The target is a DUF2630 family protein from Actinomycetota.

Target sequence: MTTQEIHTEIERASERRTELYRLLSEGHNPETAAELSELNARLDELWNEHRALRARMRFGDPEAIVKRARLEERLERAA

Starting binder sequence: QTLAGFFIDMLLEKLRQVEAGAMDKEDFNEQASYALKGMPEAQEAKALAVRYVNGEVSAEQFAEESRRIRAGQ

Structure prediction before any mutation:
Amino acid sequence: MTTQEIHTEIERASERRTELYRLLSEGHNPETAAELSELNARLDELWNEHRALRARMRFGDPEAIVKRARLEERLERAA
Amino acid sequence: QTLAGFFIDMLLEKLRQVEAGAMDKEDFNEQASYALKGMPEAQEAKALAVRYVNGEVSAEQFAEESRRIRAGQ
Repeated sequence: MTTQEIHTEIERASERRTELYRLLSEGHNPETAAELSELNARLDELWNEHRALRARMRFGDPEAIVKRARLEERLERAA
Repeated sequence: QTLAGFFIDMLLEKLRQVEAGAMDKEDFNEQASYALKGMPEAQEAKALAVRYVNGEVSAEQFAEESRRIRAGQ
């Protein structure tokens, strides 16, 4: 998923979670509680993906790092 | 359980992850921001949690204020 797609999904899921909290605060509903459980699992997955994407942006893909280092080495040799 | 209570419970779970080293402060602040978007009644709970993560309130103060926020809804 792209950064944009992850943020959109997290935002949508978070807004839905708030609505489910409101419904449950007004009275217990087993269907609402089940949806909340599934939504929490989905949010955990989305935050894991977000964390992985953030780490890639900071440290880079290992294969891309090696490829970039080899290119930089060739450029320095040509100078 | 009140709306504020649901939010405090969710924030407490994430705070446990921060204390265990499973989530850093940046992650917590970002997740709390998304969870509390557009909810004035939840702003007090977020502000309290952020102050706790920053070391500005003790665990005892956090527990007391959390209880007060839950009861106020």

All structures and binding outcomes here are computed predictions, not measurements.

## Variant 1: F6M, E30R

Q: The binder's Phe6, on helix 1, rests against target Tyr21, Leu24 and Ser25. Its Glu30, on helix 2, touches target Trp47, hydrogen-bonds to His50 and forms a salt bridge with Arg54. What do F6M and E30R do?

A: Computed binding goes down, and the binder cannot be placed reliably. Arginine may repel target Arg54, though either mutation could be responsible.

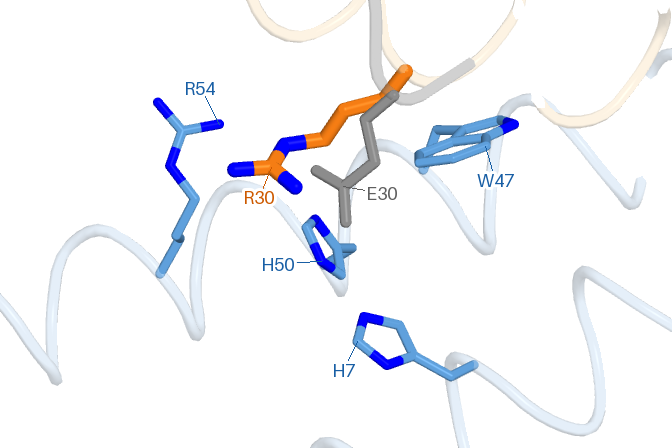
E30R beside target Trp47, His50 and Arg54, with the old side chain gray, the new one orange and target residues blue. Only one of the repeated predictions is pictured each time, with dashes for its possible hydrogen bonds; the text follows the consensus of the predictions, so the two can differ.

## Variant 2: F6L, M10D, D27G

Q: Binder Phe6 contacts the target's Tyr21 patch, Met10 lies against target Arg17, and Asp27 pairs with target Arg51 and Arg54. How do F6L, M10D and D27G fare together?

A: They bring a large predicted loss, with no dependable binding geometry. Lost salt bridges and a flexible glycine within helix 2 are plausible causes.

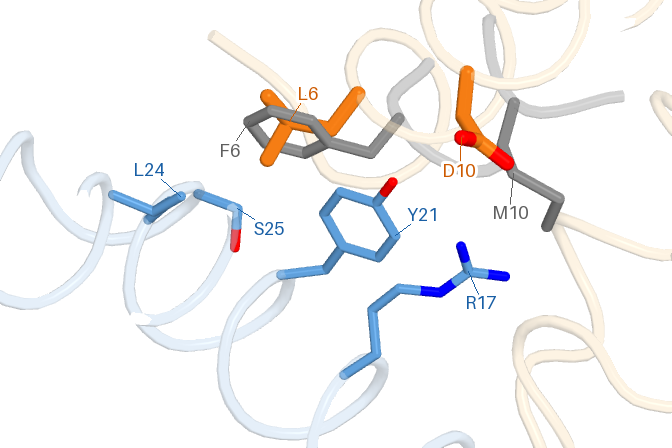
F6L and M10D with target Arg17, Tyr21, Leu24 and Ser25.

## Variant 3: Q31V

Q: Gln31, on binder helix 2, leans on target Trp47. What follows from Q31V?

A: The variant ranks lower, and its placement is uncertain. Short, branched valine may reach the tryptophan poorly, and it is less suited to a helix.

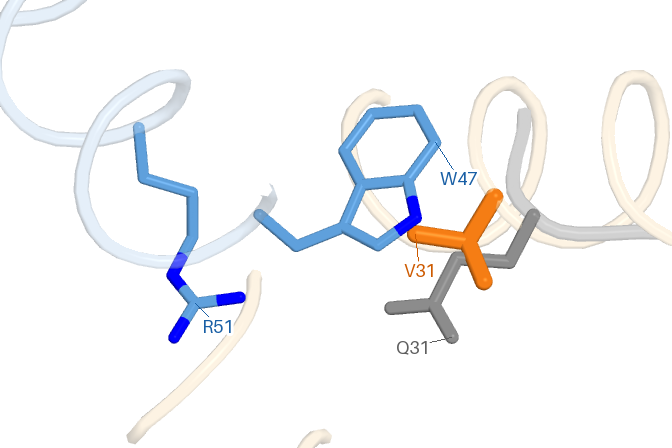
Q31V with target Trp47 and Arg51.

## Variant 4: M10R

Q: Met10, on binder helix 1, touches target Arg17. What happens when M10R puts a charge there?

A: It comes out behind in the prediction. Arg10 touches target Asn40 and pairs with Asp44, but sits near the positive Arg17, and that repulsion may outweigh the additions. Elsewhere, binder Lys14 moves from target Arg17 to Asp44, and binder Glu26 loses its bridge to target Arg54.

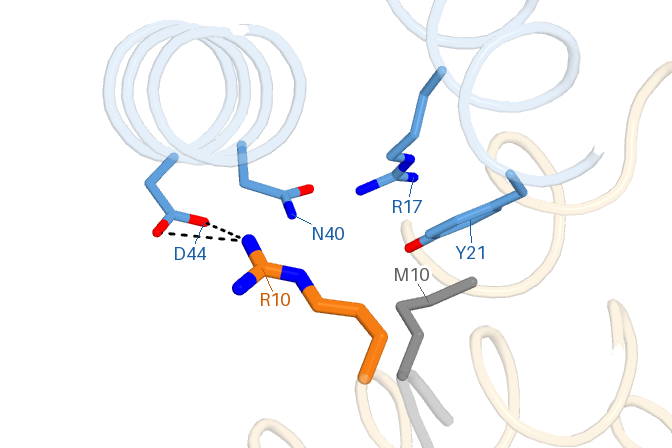
M10R among target Arg17, Tyr21, Asn40 and Asp44.

## Variant 5: D27L

Q: Binder Asp27 forms salt bridges from helix 2 to target Arg51 and Arg54. How does the nonpolar D27L compare?

A: The result is a predicted loss. Leu27 settles against target Trp47, which apparently does not repay the lost charge pairing.

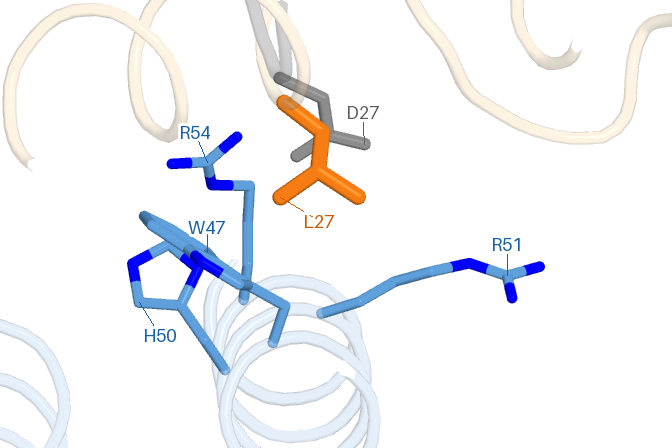
D27L with target Trp47, Arg51 and Arg54.

## Variant 6: D24E, D27Y, K37L

Q: Binder loop residues Asp24 and Lys37 pair with target Arg54 and Glu11 respectively, while binder Asp27 pairs with target Arg51 and Arg54. What comes of D24E, D27Y and K37L?

A: Computed binding falls sharply, leaving no trustworthy arrangement to inspect. Removing the acid at position 27 may contribute, as D27L suggests.

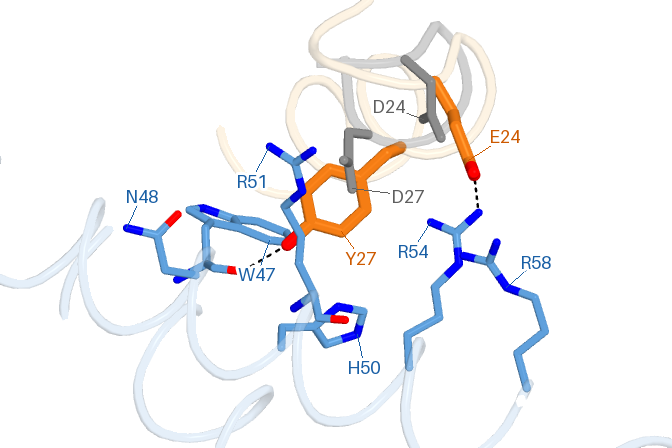
D27Y and D24E near target Trp47, Arg51, Arg54 and Arg58.

## Variant 7: M10I, E26M, A35D

Q: Binder Met10 touches target Arg17. On binder helix 2, Glu26 bridges to target Arg54 and Arg58, and Ala35 only grazes target Arg17 and Thr18. Where do M10I, E26M and A35D rank?

A: They rank lower, and the complex is poorly defined. Losing Glu26's charge or crowding an aspartate into alanine's space could each be costly.

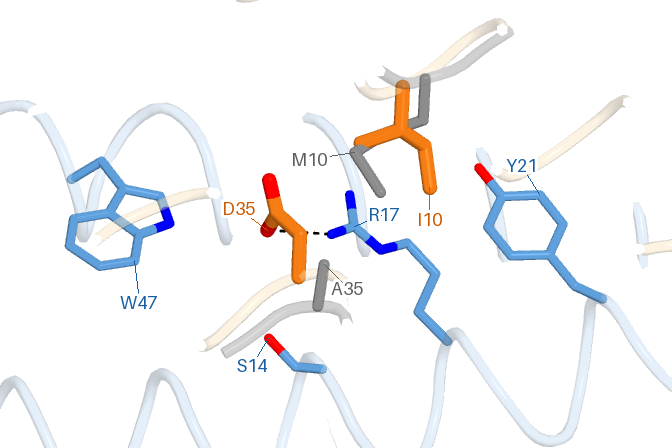
A35D and M10I with target Ser14, Arg17, Tyr21 and Trp47.

## Variant 8: F6Y, Q31F

Q: Binder Phe6 meets target Tyr21, Leu24 and Ser25, and binder Gln31 meets target Trp47. What is the effect of enlarging both with F6Y and Q31F?

A: The variant is far inferior by the score and has no reliable docked position. Either site may lack room for the added bulk.

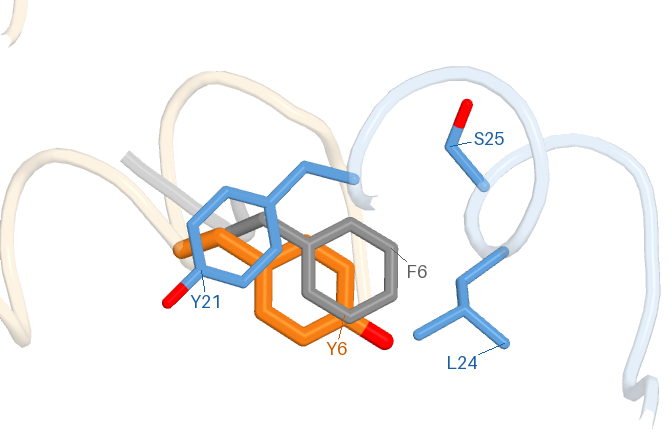
F6Y beside target Tyr21, Leu24 and Ser25.

## Variant 9: F6S, K37M

Q: Binder Phe6 covers the target's Tyr21 patch, and binder Lys37 pairs with target Glu11. What do F6S and K37M yield?

A: They come out behind in the prediction, with the binding mode unresolved. Small, polar serine probably cannot replace the ring's packing, though its effect is not isolated.

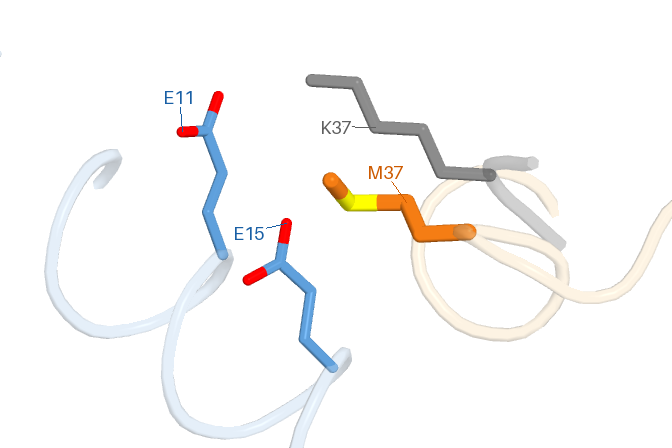
K37M with target Glu11 and Glu15.

## Variant 10: K37I

Q: What if K37I alone replaces the binder loop lysine that pairs with target Glu11?

A: Computed binding is essentially unchanged, so the starting binder remains the best design so far. Ile37 lies against target Glu11 and Glu15 and makes a backbone hydrogen bond to Thr18, which seems to offset the lost salt bridge.

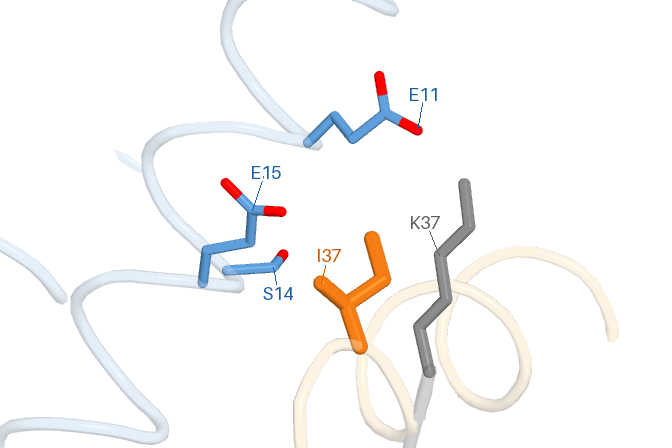
K37I with target Glu11, Ser14 and Glu15.

## Variant 11: D27E

Q: Binder Asp27 pairs with target Arg51 and Arg54. Does lengthening it with D27E matter?

A: It gives a predicted gain, and D27E is carried forward. Glu27 bridges only to target Arg51. The longer acid may meet that arginine more comfortably, but the contacts alone do not explain the gain.

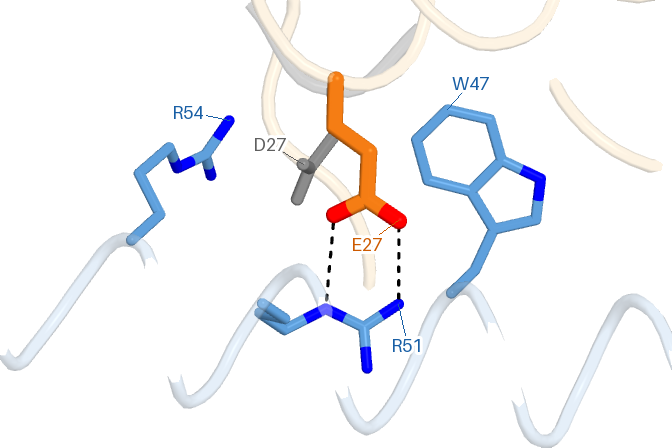
D27E with target Trp47, Arg51 and Arg54.

## Variant 12: F7Y, Y34E

Q: In the best design so far, Phe7 on helix 1 touches target Tyr21, and Tyr34 on helix 2 touches target His7, Ile10, Glu11 and Trp47. How do F7Y and Y34E perform?

A: The pair ranks lower. Tyr7 has no lasting target contact, while Glu34 loses target His7 and sits close to Glu11, where repulsion is likely. Binder Glu26 also loses its bridge to target Arg54.

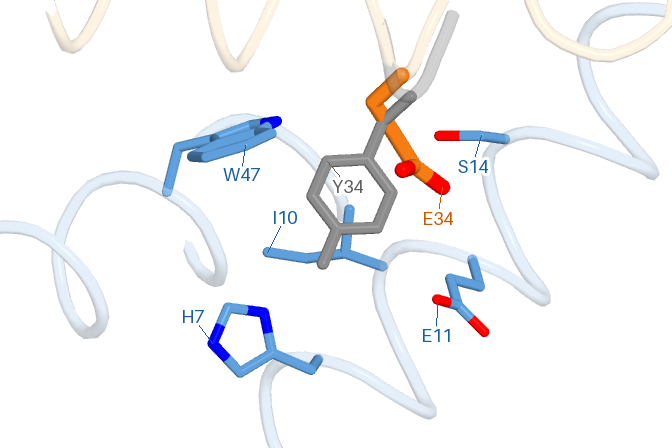
Y34E among target His7, Ile10, Glu11 and Trp47.

## Variant 13: M10F, A22E, A42L

Q: Binder Met10 rests on target Arg17. In the binder's loops, Ala22 just brushes target Arg51 and Ala42 has no consistent target contact. What do M10F, A22E and A42L change?

A: Computed binding goes up greatly, and all three mutations are kept. Phe10 lies against target Arg17, while Glu22 and Leu42 make no stable target contact. Binder Glu27 now touches target Trp47, binder Lys14 leaves target Arg17, and binder Met39 leaves target Thr18. Aromatic rings pair well with arginine, making M10F a plausible contributor, but no variant isolates it.

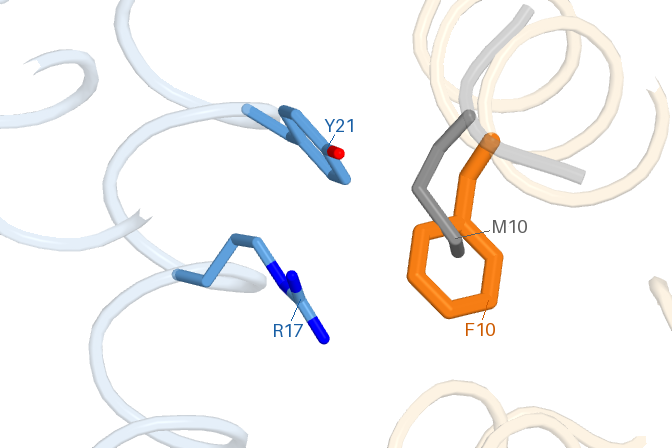
M10F beside target Arg17 and Tyr21.

## Variant 14: E27D, Q31E, Y34F

Q: Binder Glu27, Gln31 and Tyr34 all touch target Trp47. Glu27 also pairs with target Arg51, and Tyr34 reaches target His7, Ile10 and Glu11. What results from E27D, Q31E and Y34F?

A: The variant is inferior by the score. Asp27 touches target Arg51 and bridges to Arg54, Glu31 adds a bridge to target Arg51, and Phe34 keeps tyrosine's contacts. Shortening residue 27, which no longer reaches target Trp47, may be part of the cost.

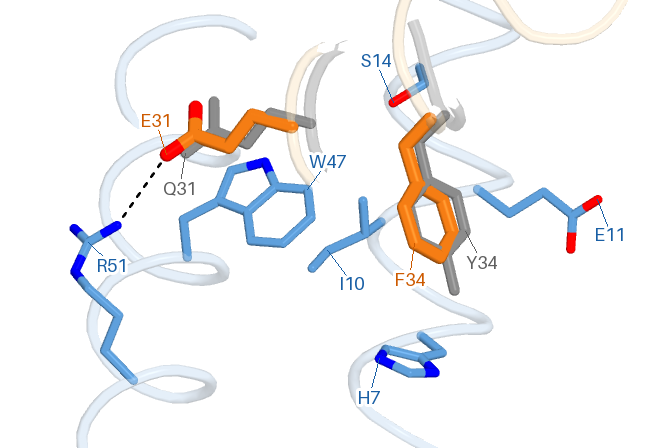
Y34F and Q31E with target His7, Ile10, Glu11, Trp47 and Arg51.

## Variant 15: Y34Q

Q: Binder Tyr34 spans target His7, Ile10, Glu11 and Trp47. How does Y34Q compare?

A: It ranks about level and is not adopted. Gln34 retains only target Ile10 and Glu11. Binder Lys14, Gly38 and Met39 pick up target Asp44, Arg22 and Thr18 respectively, while binder Phe7 and Lys37 lose contacts. These shifts may roughly cancel.

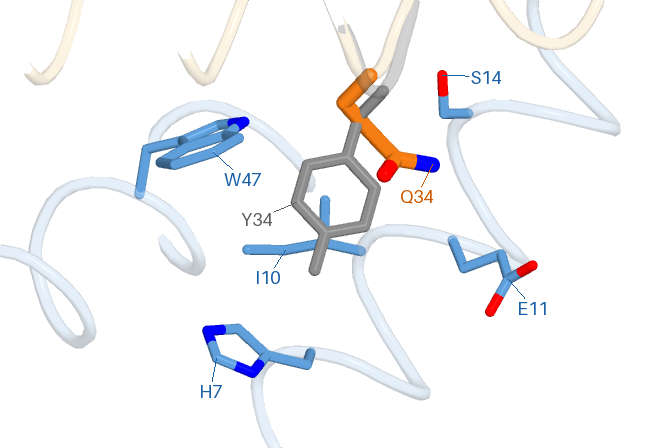
Y34Q among target His7, Ile10, Glu11 and Trp47.

## Variant 16: Q31E

Q: Binder Gln31 sits against target Trp47. What does Q31E do by itself?

A: It causes a large predicted loss. Glu31 still touches target Trp47, but binder Glu27 no longer does. Another acid near binder Glu27 and Glu30 may be unfavorable, especially without the bridge to target Arg51 that Glu31 makes in variant 14.

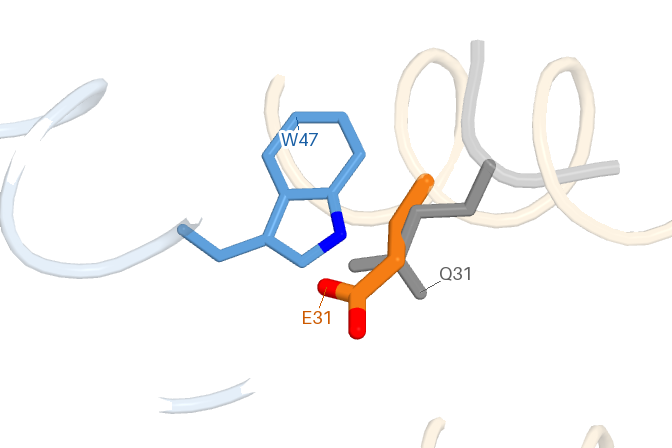
Q31E beside target Trp47.

## Variant 17: K37I, Y52F

Q: Binder Lys37 pairs with target Glu11, while Tyr52, on binder helix 3, has no persistent target contact. What happens with K37I and Y52F?

A: The variant comes out ahead in the prediction, and both mutations are kept. Ile37 touches target Glu15 and makes a backbone hydrogen bond to Thr18, while Phe52 finds no regular target partner. Binder Lys14, Gly38 and Met39 engage target Asp44, Arg22 and Thr18 respectively, and binder Phe7 leaves target Thr18 and Tyr21. K37I is neutral in the starting binder, so the gain may depend on Y52F or on the mutations adopted since.

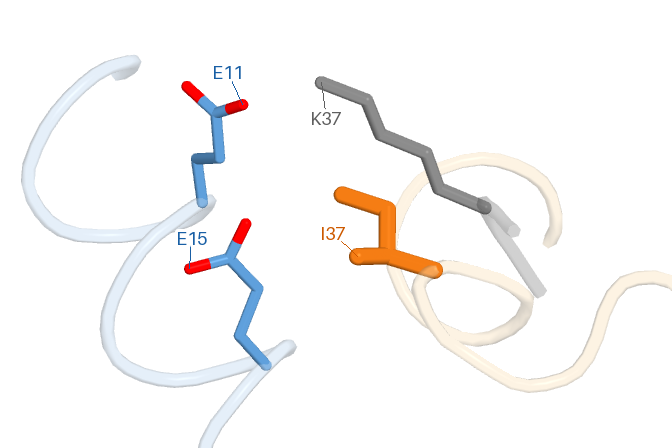
K37I with target Glu11 and Glu15.

## What this target wants from a binder

The best design overall is variant 17, which carries M10F, A22E, D27E, K37I, A42L and Y52F. It ranks far higher than the start, and its interface is predicted with confidence.

Final binder sequence: QTLAGFFIDFLLEKLRQVEAGEMDKEEFNEQASYALIGMPELQEAKALAVRFVNGEVSAEQFAEESRRIRAGQ

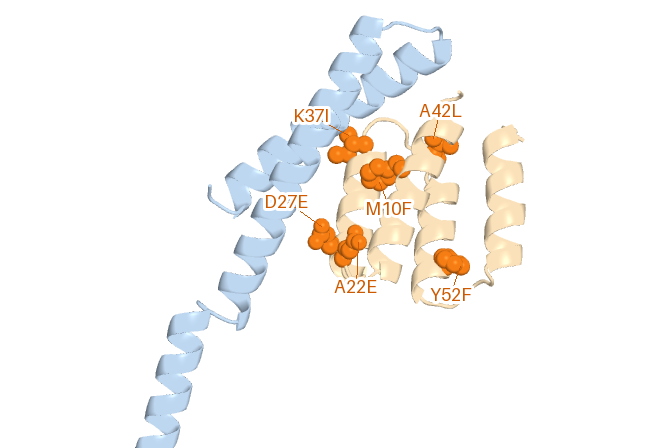
The final complex, with the target pale blue, the binder pale orange and side chains that differ from the start as orange spheres.

On binder helix 2, the predictions favor acids at positions 26, 27 and 30, facing target Arg51, Arg54 and Arg58, with glutamate preferred at 27. They also favor neutral Gln31 against target Trp47. Binder position 34 accepts tyrosine or glutamine beside target Ile10 and Glu11.

On helix 1, the favored design sets Leu3 and Phe6 around target Tyr21, Phe10 against target Arg17, and Lys14 opposite target Asp44. In the loop after helix 2, Ile37 and Met39 supply nonpolar packing along target Glu15, Thr18 and Tyr21, while binder Gly38 and Glu41 hold target Arg22.

The predictions disfavor arginine at binder position 10, leucine at 27, and valine or glutamate at 31. Replacing Phe6, removing the acids at 26 or 30, or adding one at 34 also accompanies predicted losses, although these changes appear only alongside other mutations.